Substitutions in an antibody Fv against a phage LZ1 protein

The target is the uncharacterized 14.8 kDa protein in the frd-Gp32 intergenic region of Enterobacteria phage LZ1: MEIGKKYELNPHRIKSFIDISSSNANMVGIIQENGGWFEVKSILSLDGFDYVTEIICANGEIYNDDGMGDDYFELSEEEFYCFREYKEPTSEEDKVEDKVYDVTKIHCIVDENNVDEIIELLRKTFKA

The starting Fv, with heavy (HC) and light (LC) chains each numbered sequentially: VH: EVTLKESGPALVKPTQTLTLTCTFSGFIFKSPSISLGWIRQPPGKALEWLANIYYDDEKYYNPSLKNRLTISKDTSKNQVVLTMTNMDPVDTATYYCARFHKLSVDVWGQGTMVTVSS VL: DIQMTQSPSSLSASVGDRVTITCLASEDIDIKLAWYQQKPGKAPKLLIYAADNLYSGVPSRFSGSGSGTDYTLTISSLQPEDFATYYCQQKSNGVWTFGGGTKVEIK

All structures and binding outcomes here are computed predictions, not measurements.

Q: HC K102, in CDR-H3, lies against target I20, forms a salt bridge with E79 and hydrogen bonds to N24 and, through its backbone, E78. Does HC K102H hurt or help binding?

A: Neither, by prediction, so the starting Fv remains the working design. Histidine keeps the I20 and E78 contacts, loses N24 and hydrogen bonds to E79. That bond may stand in for the salt bridge.

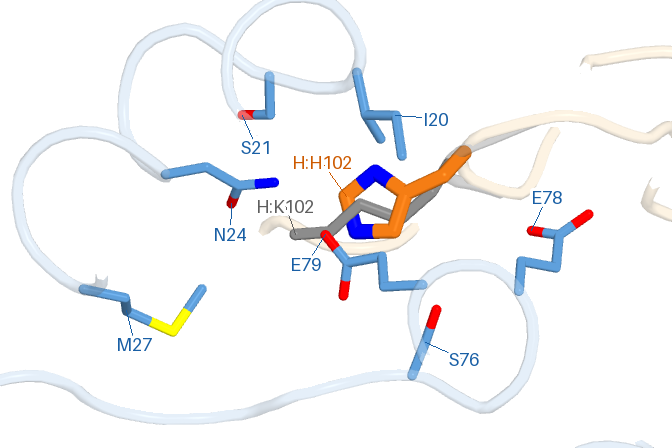
HC K102H, with the old side chain gray, the new one orange and target residues, including I20, N24 and E79, blue. Only one of the repeated predictions is pictured each time, with dashes for its possible hydrogen bonds; the text counts only contacts that most of the models share.

Q: HC S104, in CDR-H3, hydrogen bonds to target E78 through both backbone and side chain. Is HC S104K bad news for binding?

A: Yes, predicted binding suffers, and serine stays. Lysine forms a salt bridge with E78 and touches F49, but the serine's bonds go, as does the bridge from HC R99 to target D47. A short hydroxyl probably fits E78 better than a long, flexible cation.

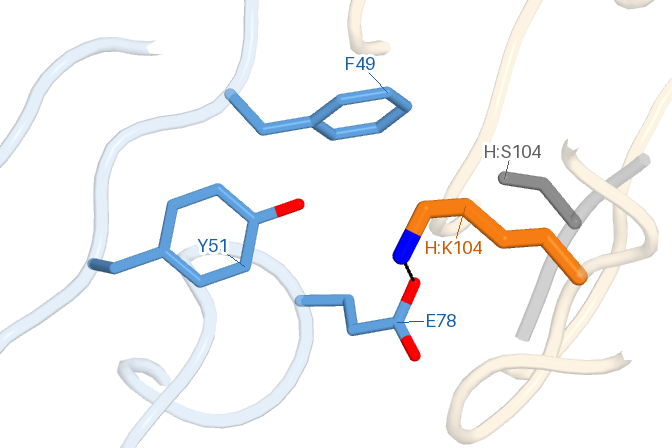
HC S104K beside target F49, Y51 and E78.

Q: HC L103, in CDR-H3, rests against target I20 and E78, and its backbone bonds to E78. Is HC L103I an improvement over the working design?

A: No, it is predicted to be on par, and leucine stays. Isoleucine keeps the E78 contacts and trades I20 for Y81, suggesting that a similarly sized hydrophobic group can serve here.

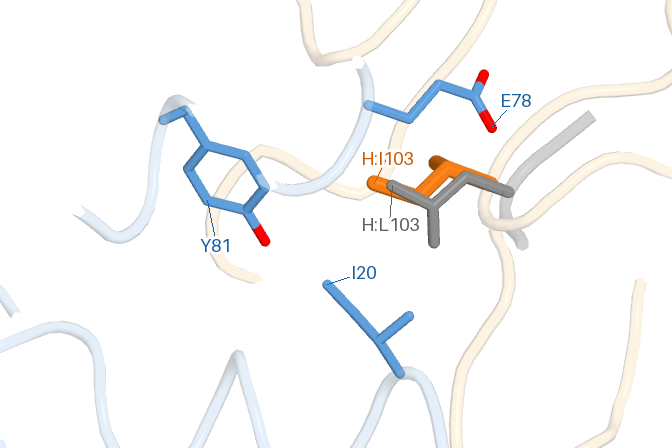
HC L103I among target I20, E78 and Y81.

Q: HC D106, in CDR-H3, touches target F49. Does HC D106H help or hurt?

A: Neither, in the model, and it is set aside. Histidine moves to target D47, touching it and bonding to its backbone. Contacts elsewhere come and go, and the changes may cancel.

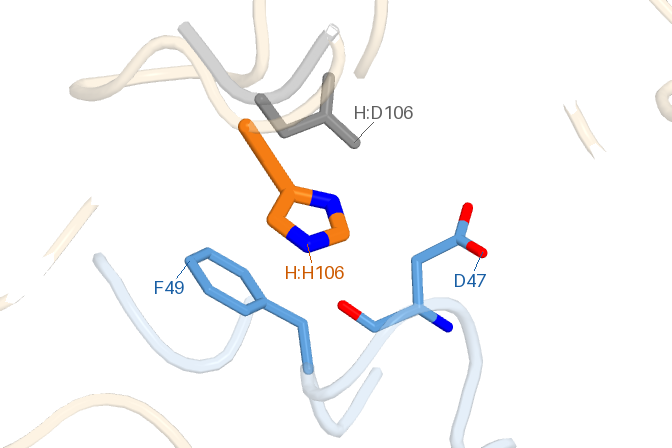
HC D106H near target D47 and F49.

Q: LC Y55, in CDR-L2, leans on target F49. Is LC Y55L bad news?

A: No, the prediction is neutral, and tyrosine stays. Leucine also reaches F49, so this contact seems not to need an aromatic partner.

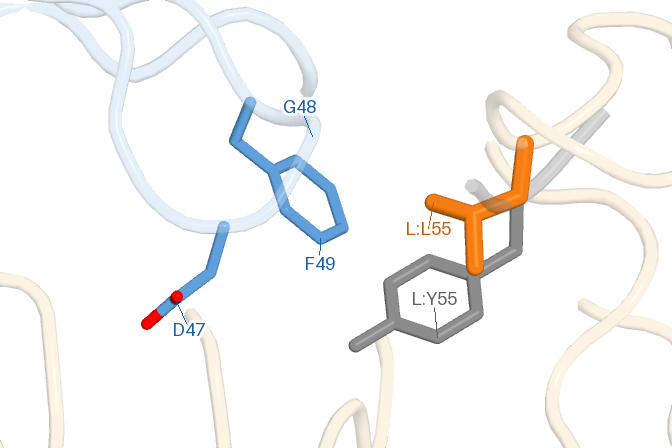
LC Y55L beside target D47, G48 and F49.

Q: HC P32, in CDR-H1, sits against target Y72. Does HC P32K improve on the working design?

A: Yes, it is a predicted improvement and is carried forward. Lysine still lies against Y72 and adds a backbone hydrogen bond to it. Proline has no amide hydrogen and restricts the backbone, so the gain may owe more to removing proline than to adding charge.

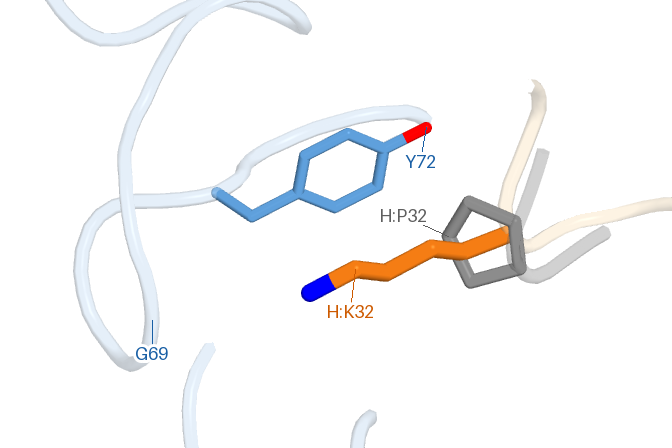
HC P32K with target G69 and Y72.

Q: LC N93, in CDR-L3, bonds backbone to backbone with target D19. Does LC N93H hurt or help?

A: Neither, as computed, so asparagine stays. Histidine keeps a backbone bond and adds a side-chain bond to D19. The addition may gain little over bonding to water.

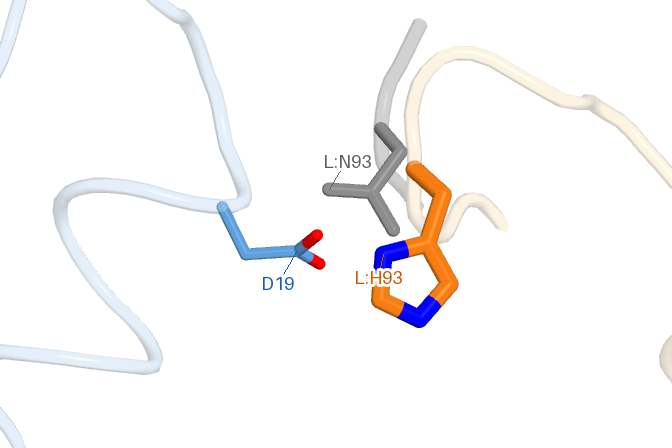
LC N93H next to target D19.

Q: HC E58, in CDR-H2, only grazes target S22 in the working design. Is HC E58T bad news for binding?

A: Yes, predicted binding suffers slightly, and glutamate stays. Threonine makes no consistent contact with the target, probably because it is too short to reach S22.

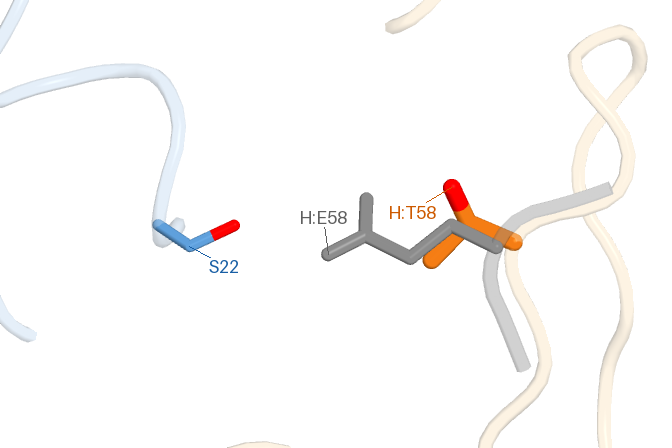
HC E58T and target S22.

Q: HC L103 lays its hydrocarbon side chain against target I20 and E78. Is HC L103N an improvement?

A: No, it is predicted to be a large step backward and is dropped. Asparagine keeps the I20 contact and the backbone bond to E78 but no longer nestles against E78, and neighboring HC K102 loses its bond to target N24. Since isoleucine is tolerated, the likely cost is putting a polar amide in a nonpolar spot.

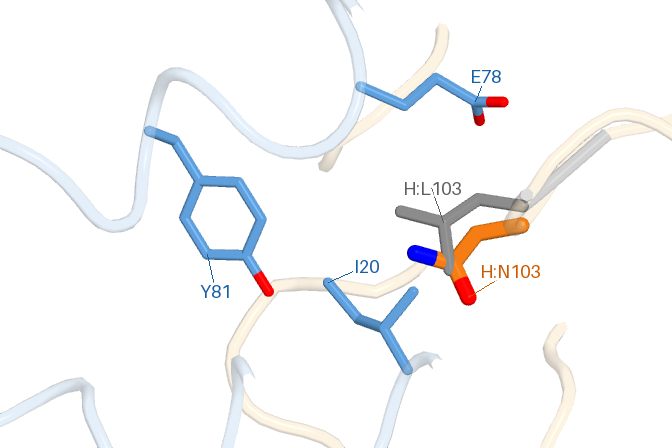
HC L103N among target I20, E78 and Y81.

Q: HC S33, in CDR-H1, touches target Y51 and hydrogen bonds to E74. Does HC S33L help or hurt?

A: It hurts predicted binding, so serine stays. Leucine spreads across target Y51, E74, L75 and S76, but the E74 bond disappears, along with the backbone bond from HC K32 to target Y72. Broader contact apparently does not repay the lost hydrogen bonds.

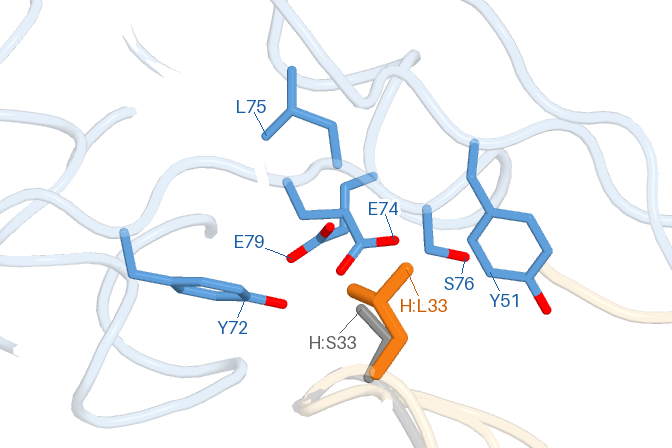
HC S33L with target Y51, Y72, E74, L75 and S76.

Q: LC I31, in CDR-L1, rests on target Y81. Is LC I31R bad news?

A: No, good news: predicted binding rises, and the substitution joins HC P32K in the working design. Arginine keeps the Y81 contact, though it sits near the like charge of target R13. Elsewhere, LC A50 now meets target Y81 and HC K102 meets target S21. These shifts may contribute, but arginine's own contacts do not explain the gain.

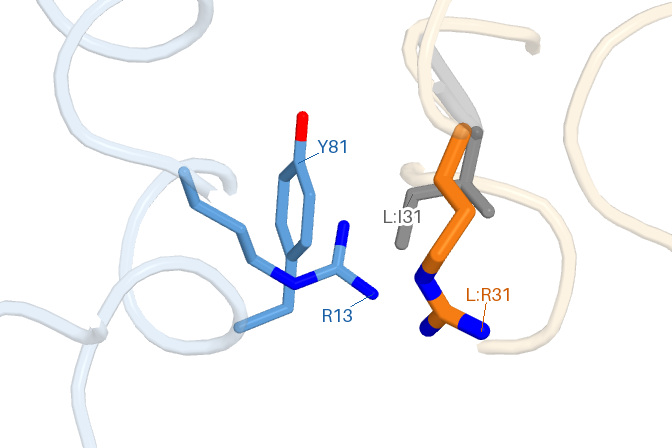
LC I31R beside target R13 and Y81.

Q: HC H101, in CDR-H3, touches target F49 and hydrogen bonds to Y51. Is HC H101G an improvement over the working design?

A: Yes, the model favors it, and it is carried forward. Glycine gives up those contacts and only brushes target E78, while HC K102 now settles against E78. Less bulk or more backbone freedom may let the loop seat better, though the contacts alone do not establish this.

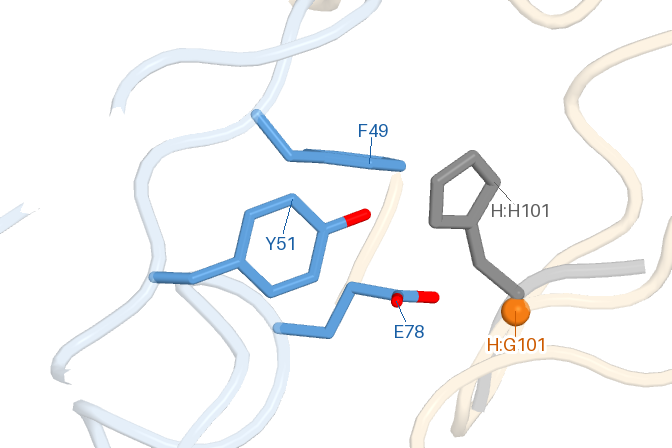
HC H101G near target F49, Y51 and E78.

Q: HC K102 now lies along target I20, S21, S76, E78 and E79, still bonding to N24 and bridging to E79. Does HC K102Y hurt or help?

A: It hurts predicted binding greatly, and lysine stays. Tyrosine keeps most of the packing and the backbone bond to E78, but loses the N24 bond and the salt bridge. CDR-H1 also loses bonds to target Y72 and E74. Histidine, tolerated in an earlier trial, keeps a polar link to E79, so that link may matter, as may tyrosine's bulk.

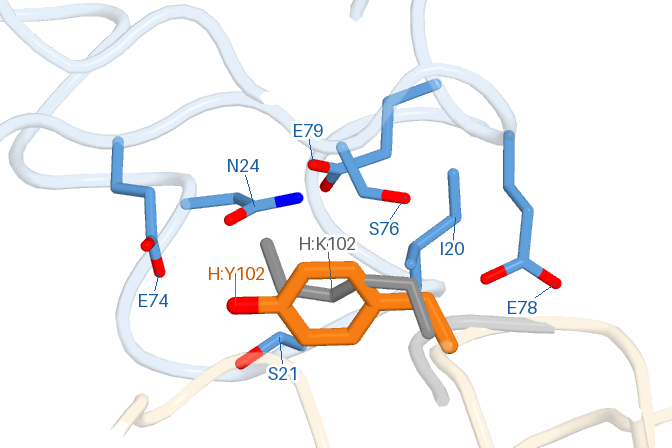
HC K102Y among target I20, S21, N24, S76, E78 and E79.

Q: LC Y55 now touches target G48 and F49 and bonds to the backbone of D47. Is LC Y55H bad news?

A: No, it is neutral news in the model, and the working design is unchanged. Histidine keeps only the F49 contact, which suggests that the bond to D47 is dispensable.

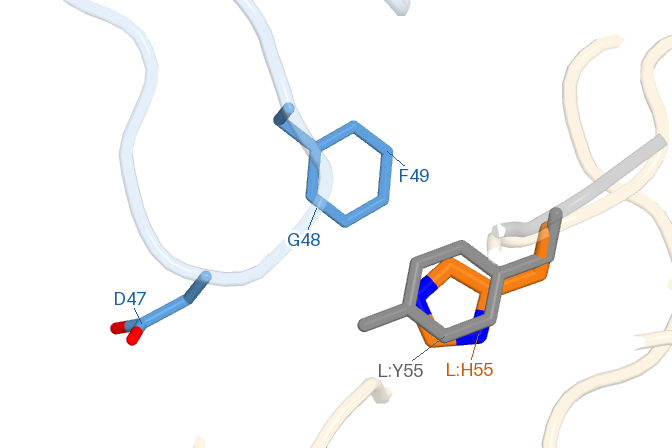
LC Y55H beside target D47, G48 and F49.

Q: LC D30, in CDR-L1, forms a salt bridge with target R13 and hydrogen bonds to S16 and, through its backbone, Y81. Is LC D30Q an improvement?

A: No, predicted binding falls a long way, and aspartate stays. Glutamine touches target K15 and bonds to S16, but loses R13 and Y81. The missing negative charge is a likely cause, perhaps more so with LC R31 close to target R13.

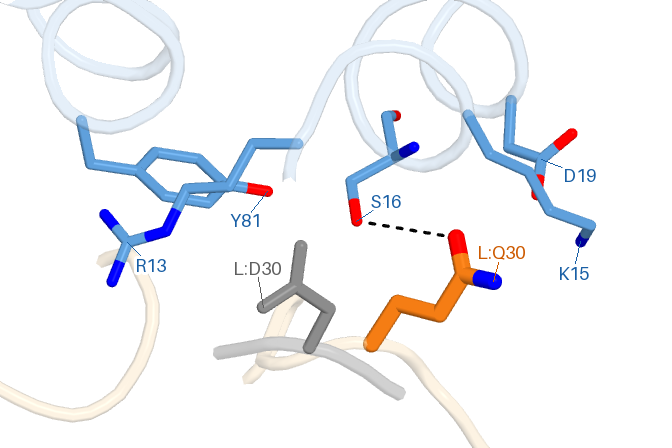
LC D30Q with target R13, K15, S16 and Y81.

Q: LC Y55 spans target D47, G48 and F49. Does LC Y55I help or hurt?

A: Neither, by prediction, and tyrosine is kept. Isoleucine contacts only F49, as leucine and histidine do. Covering that ring seems to be enough.

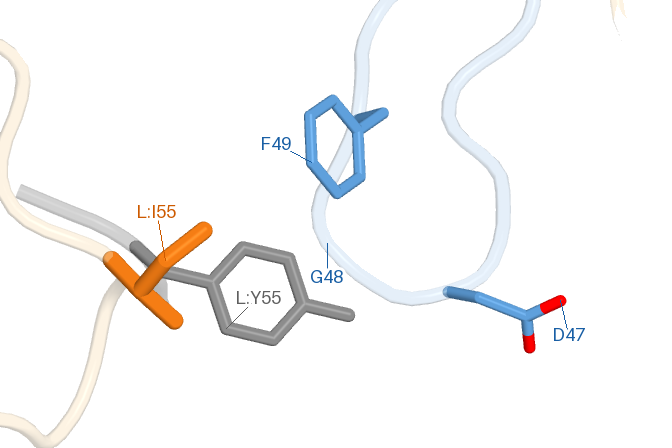
LC Y55I near target D47, G48 and F49.

Q: HC L103 still fits against target I20 and E78. Is HC L103W bad news for binding?

A: Yes, predicted binding suffers badly, and leucine stays. Tryptophan keeps these contacts and adds a bond to the E78 backbone, but HC R99 loses its bridge to target D47 and HC E58 its bond to target S22. The large ring may push the rest of the interface out of position.

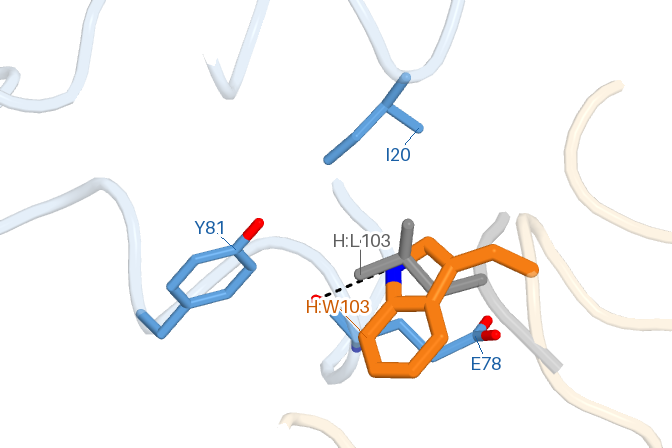
HC L103W among target I20, E78 and Y81.

Q: LC K32, in CDR-L1, forms a salt bridge with target D19. Does LC K32H improve on the working design?

A: No, it is a predicted step backward, and lysine stays. Histidine bonds to target S16 and Y81 and touches D19 and I20, but the salt bridge is gone. A mostly uncharged ring is probably a poorer partner for D19.

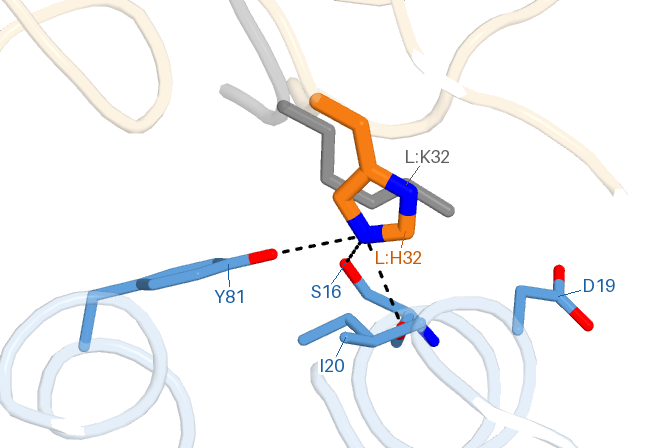
LC K32H with target S16, D19, I20 and Y81.

The best design overall is HC P32K + HC H101G + LC I31R, predicted to bind far better than the start, with a confidently modelled interface: VH: EVTLKESGPALVKPTQTLTLTCTFSGFIFKSKSISLGWIRQPPGKALEWLANIYYDDEKYYNPSLKNRLTISKDTSKNQVVLTMTNMDPVDTATYYCARFGKLSVDVWGQGTMVTVSS VL: DIQMTQSPSSLSASVGDRVTITCLASEDIDRKLAWYQQKPGKAPKLLIYAADNLYSGVPSRFSGSGSGTDYTLTISSLQPEDFATYYCQQKSNGVWTFGGGTKVEIK

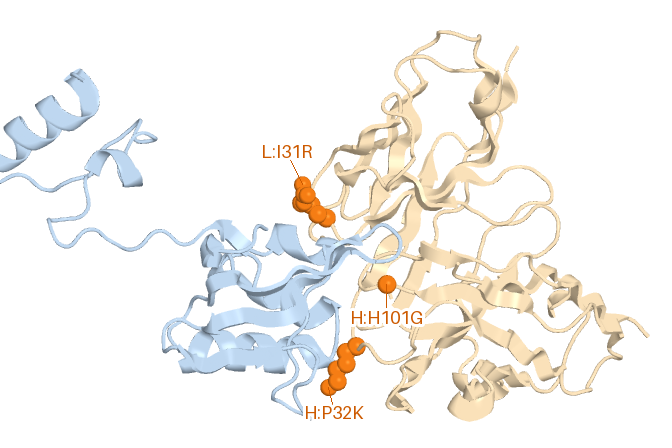
The final complex, with the target pale blue, the binder pale orange and side chains that differ from the start as orange spheres.

The predictions favor a CDR-H3 fitted to target I20, E78 and E79. That means a polar partner for E79 at HC 102 (lysine, or histidine in the starting design), a medium aliphatic side chain at HC 103, and serine at HC 104 to bond to E78, with glycine preferred to histidine at HC 101. In CDR-H1 they favor lysine over proline at HC 32, with its backbone bonded to target Y72, and a small hydroxyl at HC 33 for target E74.

In CDR-L1 they favor matched charges, LC D30 with target R13 and LC K32 with target D19, plus arginine at LC 31 against target Y81. LC 55 accepts varied side chains that reach target F49, and LC 93 and HC 106 tolerate histidine.

They weigh most heavily against tyrosine at HC 102, a polar or oversized group at HC 103 and losing the acid at LC 30. Long side chains at HC 33 or HC 104 and histidine at LC 32 are also disfavored, as is, slightly, shortening HC 58.